Nanobody mutations against small ribosomal subunit protein bS6

The target was small ribosomal subunit protein bS6 from Methylibium petroleiphilum.

Target sequence: MRHYEIVLLIHPDQSEQVPAMLERYKGLVTAAGGKVHRVEDWGRRQLAYLINKLAKAHYLCLNIECSKETLLELETGFKFNDAVLRHLTVVKSKAETAPSIMMKAVEREESRKAPQPQEAAA

Starting nanobody (VHH), numbered sequentially along the chain: EVQLVESGGGLVQPGGSLRLSCVGSGRTDRISSTGWYRQAPGQEPEFLARIFRTGGAIYADSVKGRFTISRDLAKSTVYLQMDYLKPEDTAVYYCNAIVLPNFDQAWGQGTQVTVSS

Predicted starting complex, target first:
């Protein structure tokens, strides 16, 4: 078992399917005795360059612990799924459970973008 | 579509052995991996073993050394050899396939294994 971080770029028109996709990926990992340590939804974000003529993608970040066989199974599924534009897998030395730097930035952006009356009192 | 049918369950004495079979039909070319689970009454389902397209297998710690997963690709069949059976192994045993590209899960109907004197 090793720790992996997987960043997924999902077709922006498939954002409504993301919860179902995540449950399937988590199910695959746990079905084989692995663990899902952190799941982050970074939302739709601008791409630095076009992918398949798209300027945005829906970003997901999964931190998992699984066998090499399970990772290969996941990655094979990513390649066959038209909704998955790209993925990047990085080996990690430990379980990542705390919010990532990117997730903290996403949370700050959401606070500034849509202030609420209660928030404006601060 | 993938269909799975389990067989080989039954009554066995403690210390005995059984071999379960899981026969696949339909789009078996889409199967990414096949695994075995069990569920005793009032318990959560338990992962036991899984075999991948590579032929690699993984096992739950609770059954490592006693259970062996294997396959016959020509027959589209996955086996679970269970040795040194204990009363605690009494459960309904299910096979499960992960089907590409969306990781859909196919489940068999289950086969009862009862370990009792």
């Amino acid at each position: 078992m090793r720790h992996y971080e997987i960043v997924l770029l999902i077709h922006p028109d498939q954002s409504e399917q993301v919860p179902a996709m995540l449950e399937r990926y988590k199910g695959l990992v746990t079905a084989a005795g692995g663990k899902v340590h952190r799941v982050e939804d970074w939302g739709r974000r601008q791409l630095a360059y076009l992918i398949n003529k798209l300027a945005k993608a829906h970003y997901l970040c999964l931190n998992i612990e699984c066998s090499k066989e399970t990772l290969l199974e996941l990655e094979t599924g990513f390649k066959f799924n038209d909704a998955v534009l790209r993925h990047l897998t990085v080996v990690k030395s430990k379980a990542e459970t705390a919010p990532s730097i990117m997730m903290k930035a996403v949370e700050r952006e959401e606070s500034r973008k849509a202030p609420q009356p209660q928030e404006a009192a601060a | 579509e993938v269909q799975l049918v389990e067989s080989g369950g039954g009554l066995v004495q403690p210390g005995g052995s059984l071999r379960l079979s899981c026969v696949g039909s339909g789009r078996t070319d889409r199967i990414s991996s096949t695994g075995w689970y069990r569920q005793a009454p009032g318990q959560e389902p338990e992962f036991l073993a899984r075999i991948f397209r590579t032929g690699g297998a993984i096992y739950a710690d609770s059954v490592k050394g006693r259970f062996t997963i294997s396959r016959d690709l020509a027959k589209s069949t996955v086996y679970l050899q269970m040795d040194y059976l204990k009363p605690e192994d009494t459960a309904v045993y299910y096979c499960n396939a992960i089907v590409l590209p969306n990781f859909d899960q196919a489940w068999g109907q289950g086969t009862q294994v009862t370990v009792s004197s």

Nothing here was measured experimentally; all structures and effects on binding were computational predictions.

The first mutant changed F to R at position 52 and G to K at position 56, both in CDR2. Predicted affinity was far lower than for the starting design, which stayed the incumbent (the best design so far). Binder F52 had rested against target helix residues E69 and E73, while G56 only grazed E69. The mutant could not be placed reliably on the target. Positive charges near glutamates can look attractive, but the result suggested that they were no substitute for a ring lying against those side chains.

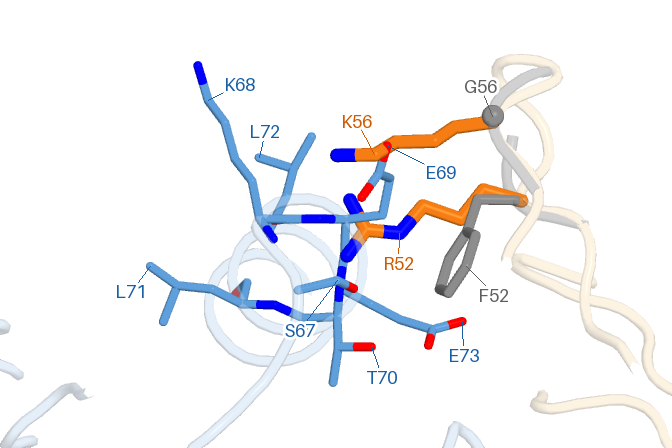
F to R at position 52 and G to K at position 56, overlaid on the earlier pose near target E69 and E73, with old side chains gray, new ones orange and target residues blue. Throughout, dashed lines are the polar contacts of just the one model drawn; the text counts only contacts that most of the models share.

Changing R to M at position 50 and F to Y at position 52, again in CDR2, was predicted to be strongly deleterious. Binder R50 had only brushed target A31 and A32, so F52 had more packing to lose. Tyrosine adds a hydroxyl that is costly to bury without a partner, but no dependable pose emerged to show which mutation was responsible.

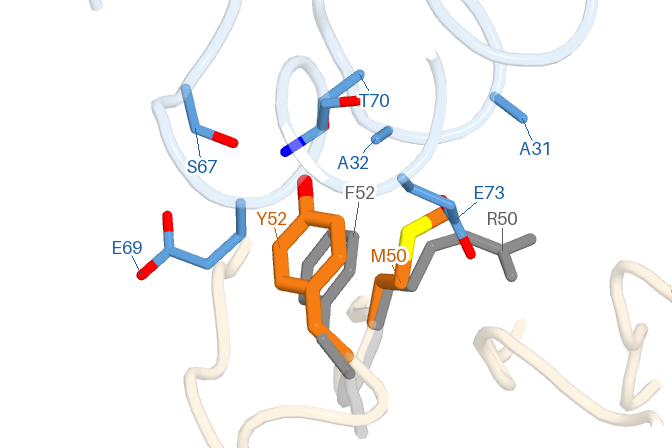
R to M at position 50 and F to Y at position 52, overlaid on the earlier pose beside target A31, A32, E69 and E73.

With R to Y at position 53 in CDR2 and F to L at position 103 in CDR3, the nanobody came out ahead in the prediction. Binder R53 had made no lasting contact, whereas Y53 hydrogen-bonded to target T76. L103 kept the former ring's contacts with target Y25, L28, L74 and G77 but no longer reached E73, and binder I98 lost its contact with L28. The new hydrogen bond was a plausible source of the gain, although neither mutation was tested alone. Both were carried forward in the new incumbent.

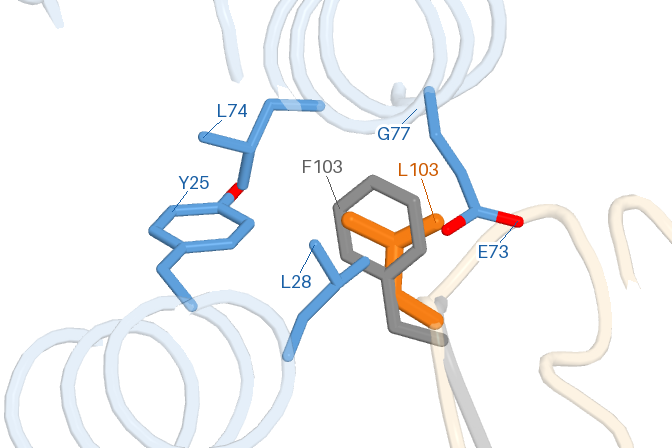
F to L at position 103, among target Y25, L28, E73, L74 and G77.

The next mutant combined S to T at position 33 in CDR1 with F to Y at position 52, and the predicted effect was strongly negative. In the incumbent, binder S33 hydrogen-bonded to target E73 through both backbone and side chain, and F52 covered target E69, T70 and E73. The mutant had no well-defined binding mode. An added methyl and an added hydroxyl are small changes, which suggested little spare room around E73.

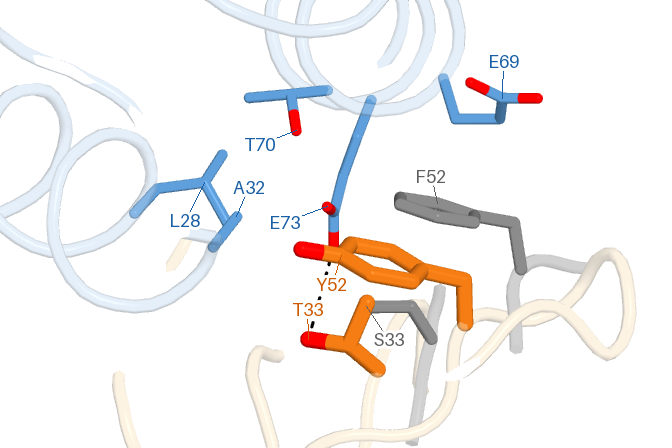
S to T at position 33 and F to Y at position 52, with target E69, T70 and E73.

Y to V at position 53, together with L to D at position 100 in CDR3, gave much lower predicted affinity. Binder Y53 had hydrogen-bonded to target T76, and L100 had lain against T76 and F80. The modelled complex was too uncertain to assign new contacts. Valine has no hydroxyl to offer, and aspartate puts a charge where a nonpolar side chain had fitted, so either could have contributed.

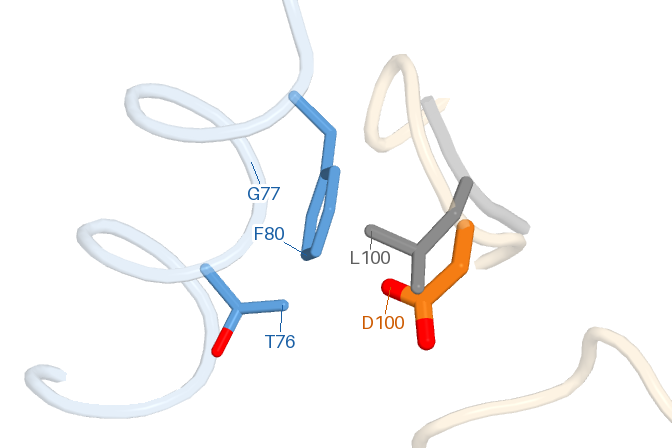
L to D at position 100, beside target T76, G77 and F80.

Two CDR3 mutations, I to A at position 98 and L to W at position 103, put the design far behind the incumbent in the prediction. Binder I98 had touched target E73, and L103 had sat among target Y25, L28, L74 and G77. No convincing pose was found for the mutant. Tryptophan may have been too bulky for that patch of helical surface, while alanine would have removed packing nearby.

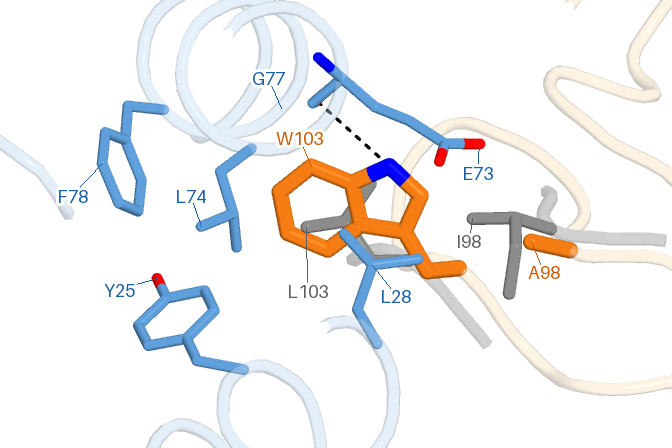
I to A at position 98 and L to W at position 103, with target Y25, L28, E73, L74 and G77.

For S to L at position 33 and T to I at position 54 in CDR2, the predicted effect was large and negative. Binder T54 had been only marginally in contact with target L72, but S33 had held target E73 with hydrogen bonds. Leucine is bigger than serine and its side chain cannot donate one, making position 33 the likelier cause, though the mutant's placement was too unsure to confirm it.

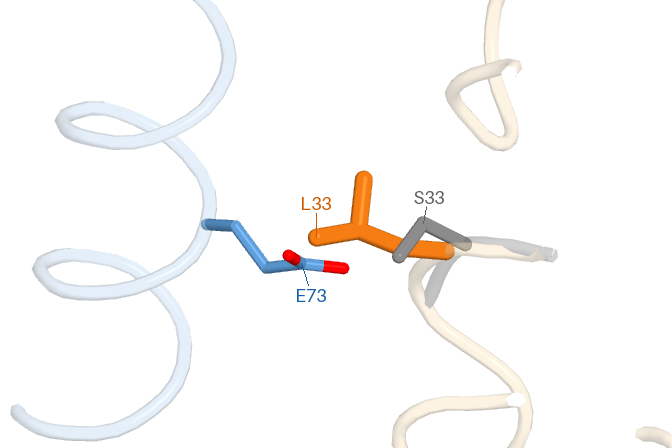
S to L at position 33, superimposed on the earlier pose next to target E73.

Mutating G to S at position 56 and I to F at position 98 was predicted to be beneficial. Binder G56 had lacked a steady partner, and S56 now leaned on target E69. Where I98 had touched target E73, F98 lay across G27, L28 and A31 on the other helix. Glycine and alanine leave a helix face fairly flat and open, which probably suited a broad aromatic ring. Both positions gained contacts, so the credit could not be divided, and the double mutant became the incumbent.

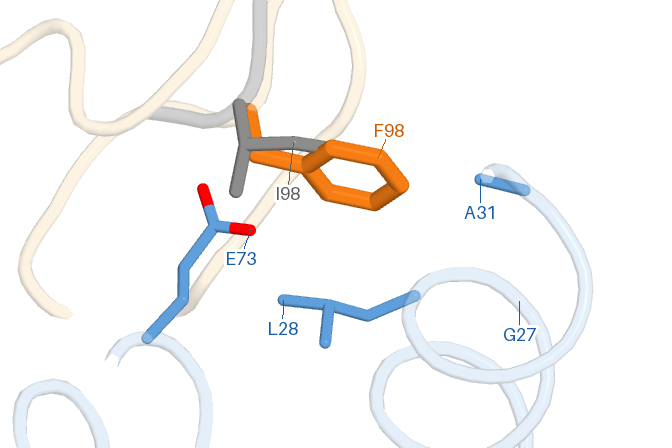
I to F at position 98, with target G27, L28, A31 and E73.

A mutant with P to G at position 101 and D to E at position 104, both in CDR3, had far lower predicted affinity than this new incumbent. Binder P101 had packed against target F80, but G101 only skimmed G77 and F80. The salt bridge from binder D104 to target R24 dwindled to a glancing contact with E104. Keeping the charge was apparently not enough to keep the bridge, and glycine may also have loosened the loop.

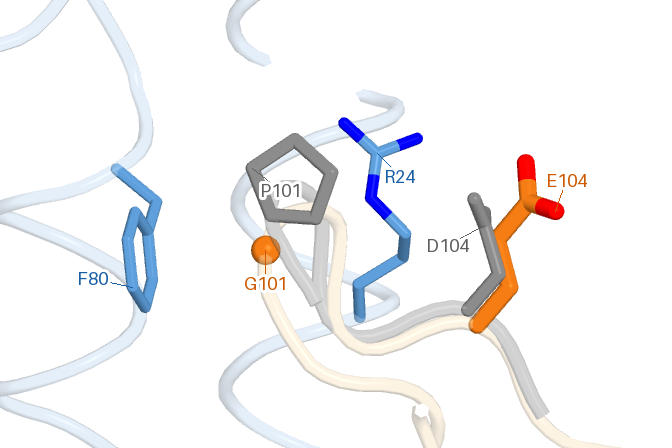
P to G at position 101 and D to E at position 104, with target R24 and F80.

S to N at position 32 in CDR1, paired with F to L at position 52, came out far behind in the prediction. Binder S32 had both touched and hydrogen-bonded to target E73, which F52 also covered. Asparagine remains polar and leucine nonpolar, yet the mutant settled into no reliable pose. This suggested that shape mattered at this glutamate as well as chemical class.

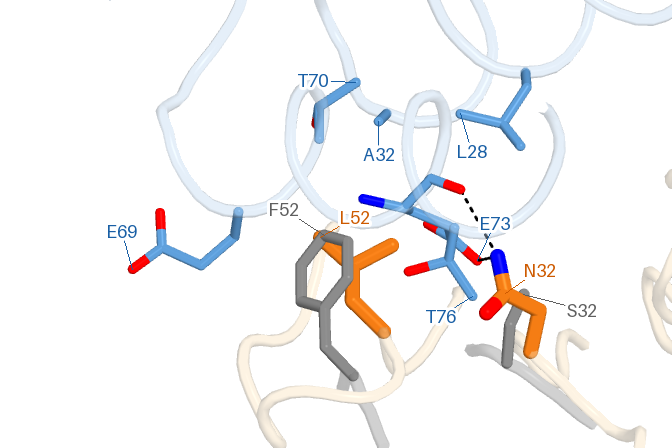
S to N at position 32 and F to L at position 52, near target E69, T70, E73 and T76.

The combination of F to H at position 52 and N to S at position 102 in CDR3 was predicted to be highly deleterious. Binder H52 retained contact with target E69 but lost T70 and E73. S102 preserved the backbone hydrogen bond that N102 had made to target R24, and binder S56 gained a hydrogen bond to E69. The reduced coverage by the smaller, more polar ring was the most visible explanation, and the extra hydrogen bond seemingly did not compensate.

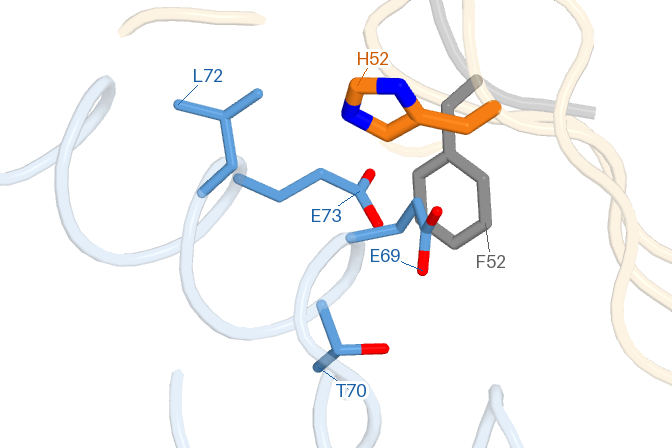
F to H at position 52, against target E69, T70 and E73.

When F to S at position 98 accompanied N to S at position 102, predicted affinity was much lower. Binder S98 gave up the ring's packing against target G27, L28 and A31, and scarcely reached L28 and E73. S102 kept the backbone hydrogen bond to target R24 and also packed against it. Binder F47, R50 and L103 picked up contacts with target G33, A32 and E73, respectively, but these scattered gains appeared not to replace the aromatic surface.

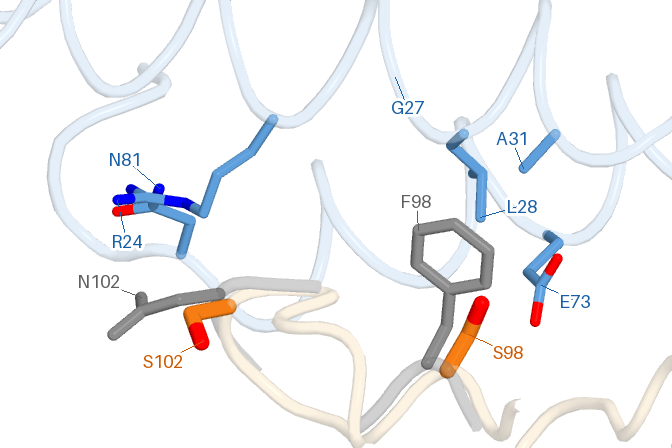
F to S at position 98 and N to S at position 102, with target R24, G27, L28 and A31.

Another mutant carried S to H at position 33 and P to A at position 101, with a strongly negative predicted effect. The mutations altered two separate contacts, the hydrogen bonding of binder S33 to target E73 and the packing of binder P101 against target F80. Histidine may have crowded the glutamate and alanine may have relaxed CDR3, but there was no trustworthy pose in which to check either idea.

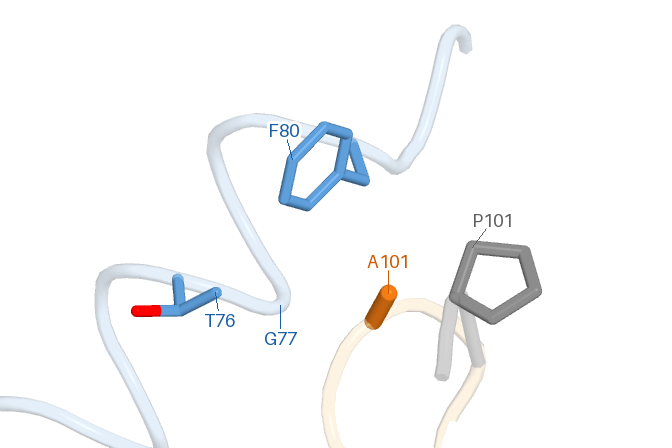
P to A at position 101, placed on the earlier pose near target T76, G77 and F80.

After Y to K at position 53 and P to E at position 101, predicted affinity was lower. Binder K53 found no stable partner, so the hydrogen bond to target T76 disappeared. E101 still lay against target F80, presumably through its methylene groups, while binder L103 lost contact with target L74. The result was consistent with a useful role for Y53, though losing the proline could also have mattered.

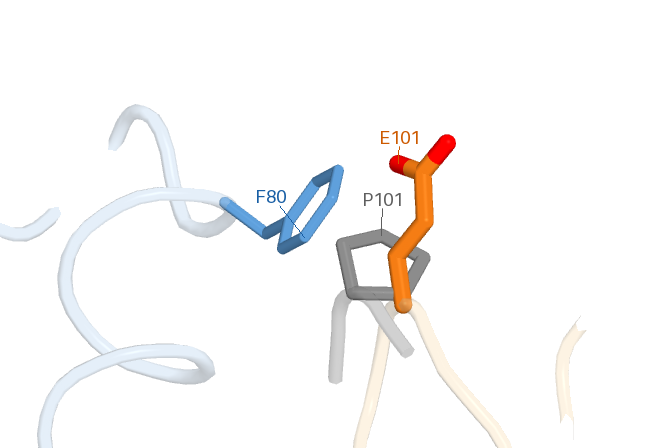
P to E at position 101, next to target F80.

S to T at position 32 with L to A at position 100 came out behind in the prediction. Binder T32 kept both the hydrogen bond and the packing that serine had made with target E73. A100 no longer reached target T76 as leucine had, and binder F52 slipped off target T70. The cost therefore seemed to lie in lost packing, most directly from the shorter side chain at position 100.

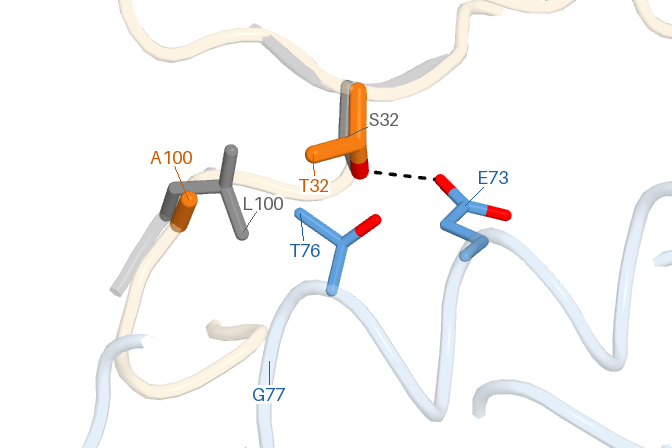
S to T at position 32 and L to A at position 100, with target E73, T76 and G77.

Introducing S to M at position 32 and P to L at position 101 was predicted to be strongly deleterious. Binder M32 touched target E73 and T76 but lacked serine's hydrogen bond. L101 still met target F80, yet its binder neighbors L100 and L103 lost their contacts with target T76 and L74, respectively. The L74 contact had also vanished with glutamate at position 101, hinting that proline helped hold the loop in place.

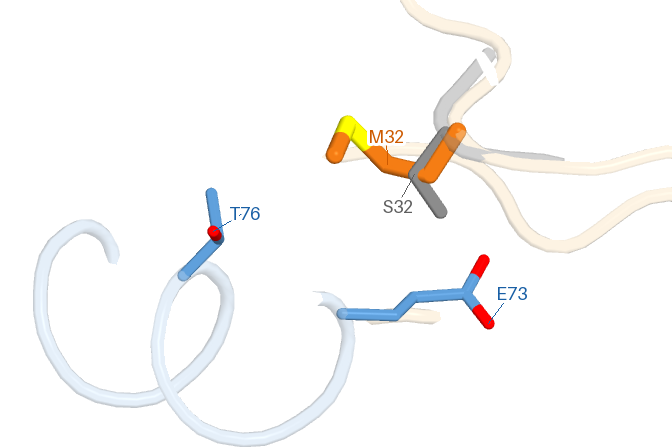
S to M at position 32, beside target E73 and T76.

The pairing of S to R at position 32 with F to Y at position 52 gave far lower predicted affinity. Binder S32 and F52 had both contacted target E73, and the mutant could not be positioned with any certainty. Arginine complements glutamate in charge but may have been too long for a site that fitted serine. Tyrosine at position 52 had now accompanied large predicted losses with three different partners, casting suspicion on its hydroxyl without isolating it.

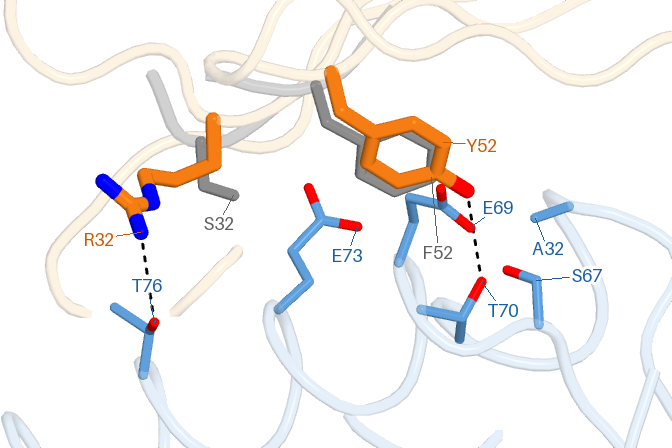
S to R at position 32 and F to Y at position 52, around target E69, T70, E73 and T76.

With L to F at position 100 and L to F at position 103, predicted affinity was higher than the incumbent's. Binder F100 kept the contact with target T76 and extended to G77. F103, a return to the starting residue, regained target E73 while retaining Y25, L28, L74 and G77. Elsewhere, binder Y53 added packing against T76 and P101 reached target N81, although S56 lost its contact with target E69. The two rings probably covered the exposed helix surface around G77 more fully than the leucines had, which also suggested that L103 had not driven the earlier gain. Both mutations were kept.

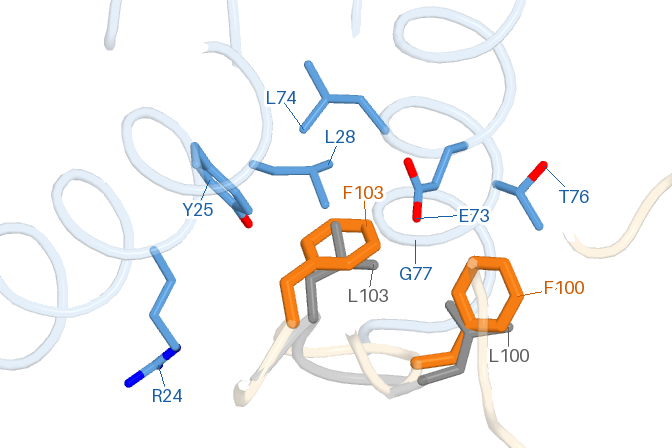
L to F at positions 100 and 103, with target Y25, L28, E73, L74, T76 and G77.

That mutant was the best design overall and came out far ahead of the starting nanobody in the prediction, with a confidently modelled interface. Its net mutations were R to Y at position 53, G to S at position 56, I to F at position 98 and L to F at position 100.

Final sequence: EVQLVESGGGLVQPGGSLRLSCVGSGRTDRISSTGWYRQAPGQEPEFLARIFYTGSAIYADSVKGRFTISRDLAKSTVYLQMDYLKPEDTAVYYCNAFVFPNFDQAWGQGTQVTVSS

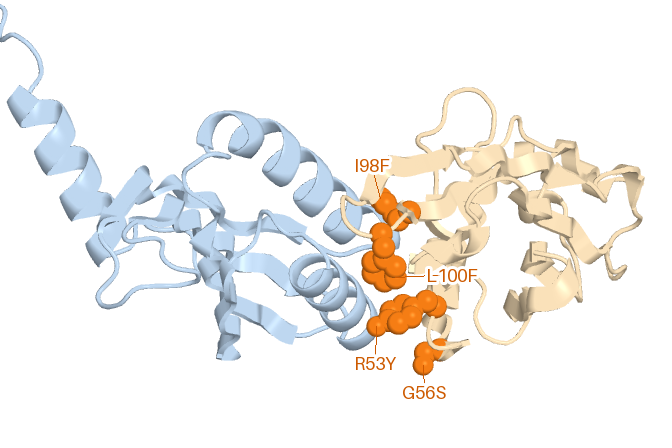
The whole final complex, with the target pale blue, the binder pale orange and the side chains that differ from the start as orange spheres.

Taken together, the predictions favored a binder that surrounded target E73 with small hydrogen-bond donors and nonpolar rings. Binder S32 and S33 supplied the hydrogen bonds, F52 covered target E69, T70 and E73, and Y53 offered both a hydroxyl and packing to target T76. In CDR3 they favored phenylalanine at positions 98, 100 and 103, spread over the target helices around G27, L28 and G77. Binder P101 met target F80 and N81, and N102 hydrogen-bonded to target R24 and N81. Framework residues Y37 and F47 contacted target A31 and A32, respectively, but were never varied.

Because mutations came in pairs, the case against any single one remained an inference. With that limit, the predictions favored avoiding larger side chains at binder positions 32 and 33, replacements for F52 (even tyrosine) or P101, small residues at 98, small or charged residues at 100, and tryptophan at 103. Mutants that placed positive charges near the target's glutamates fell far behind, and the predicted gains came with close aromatic packing and well-placed hydroxyls.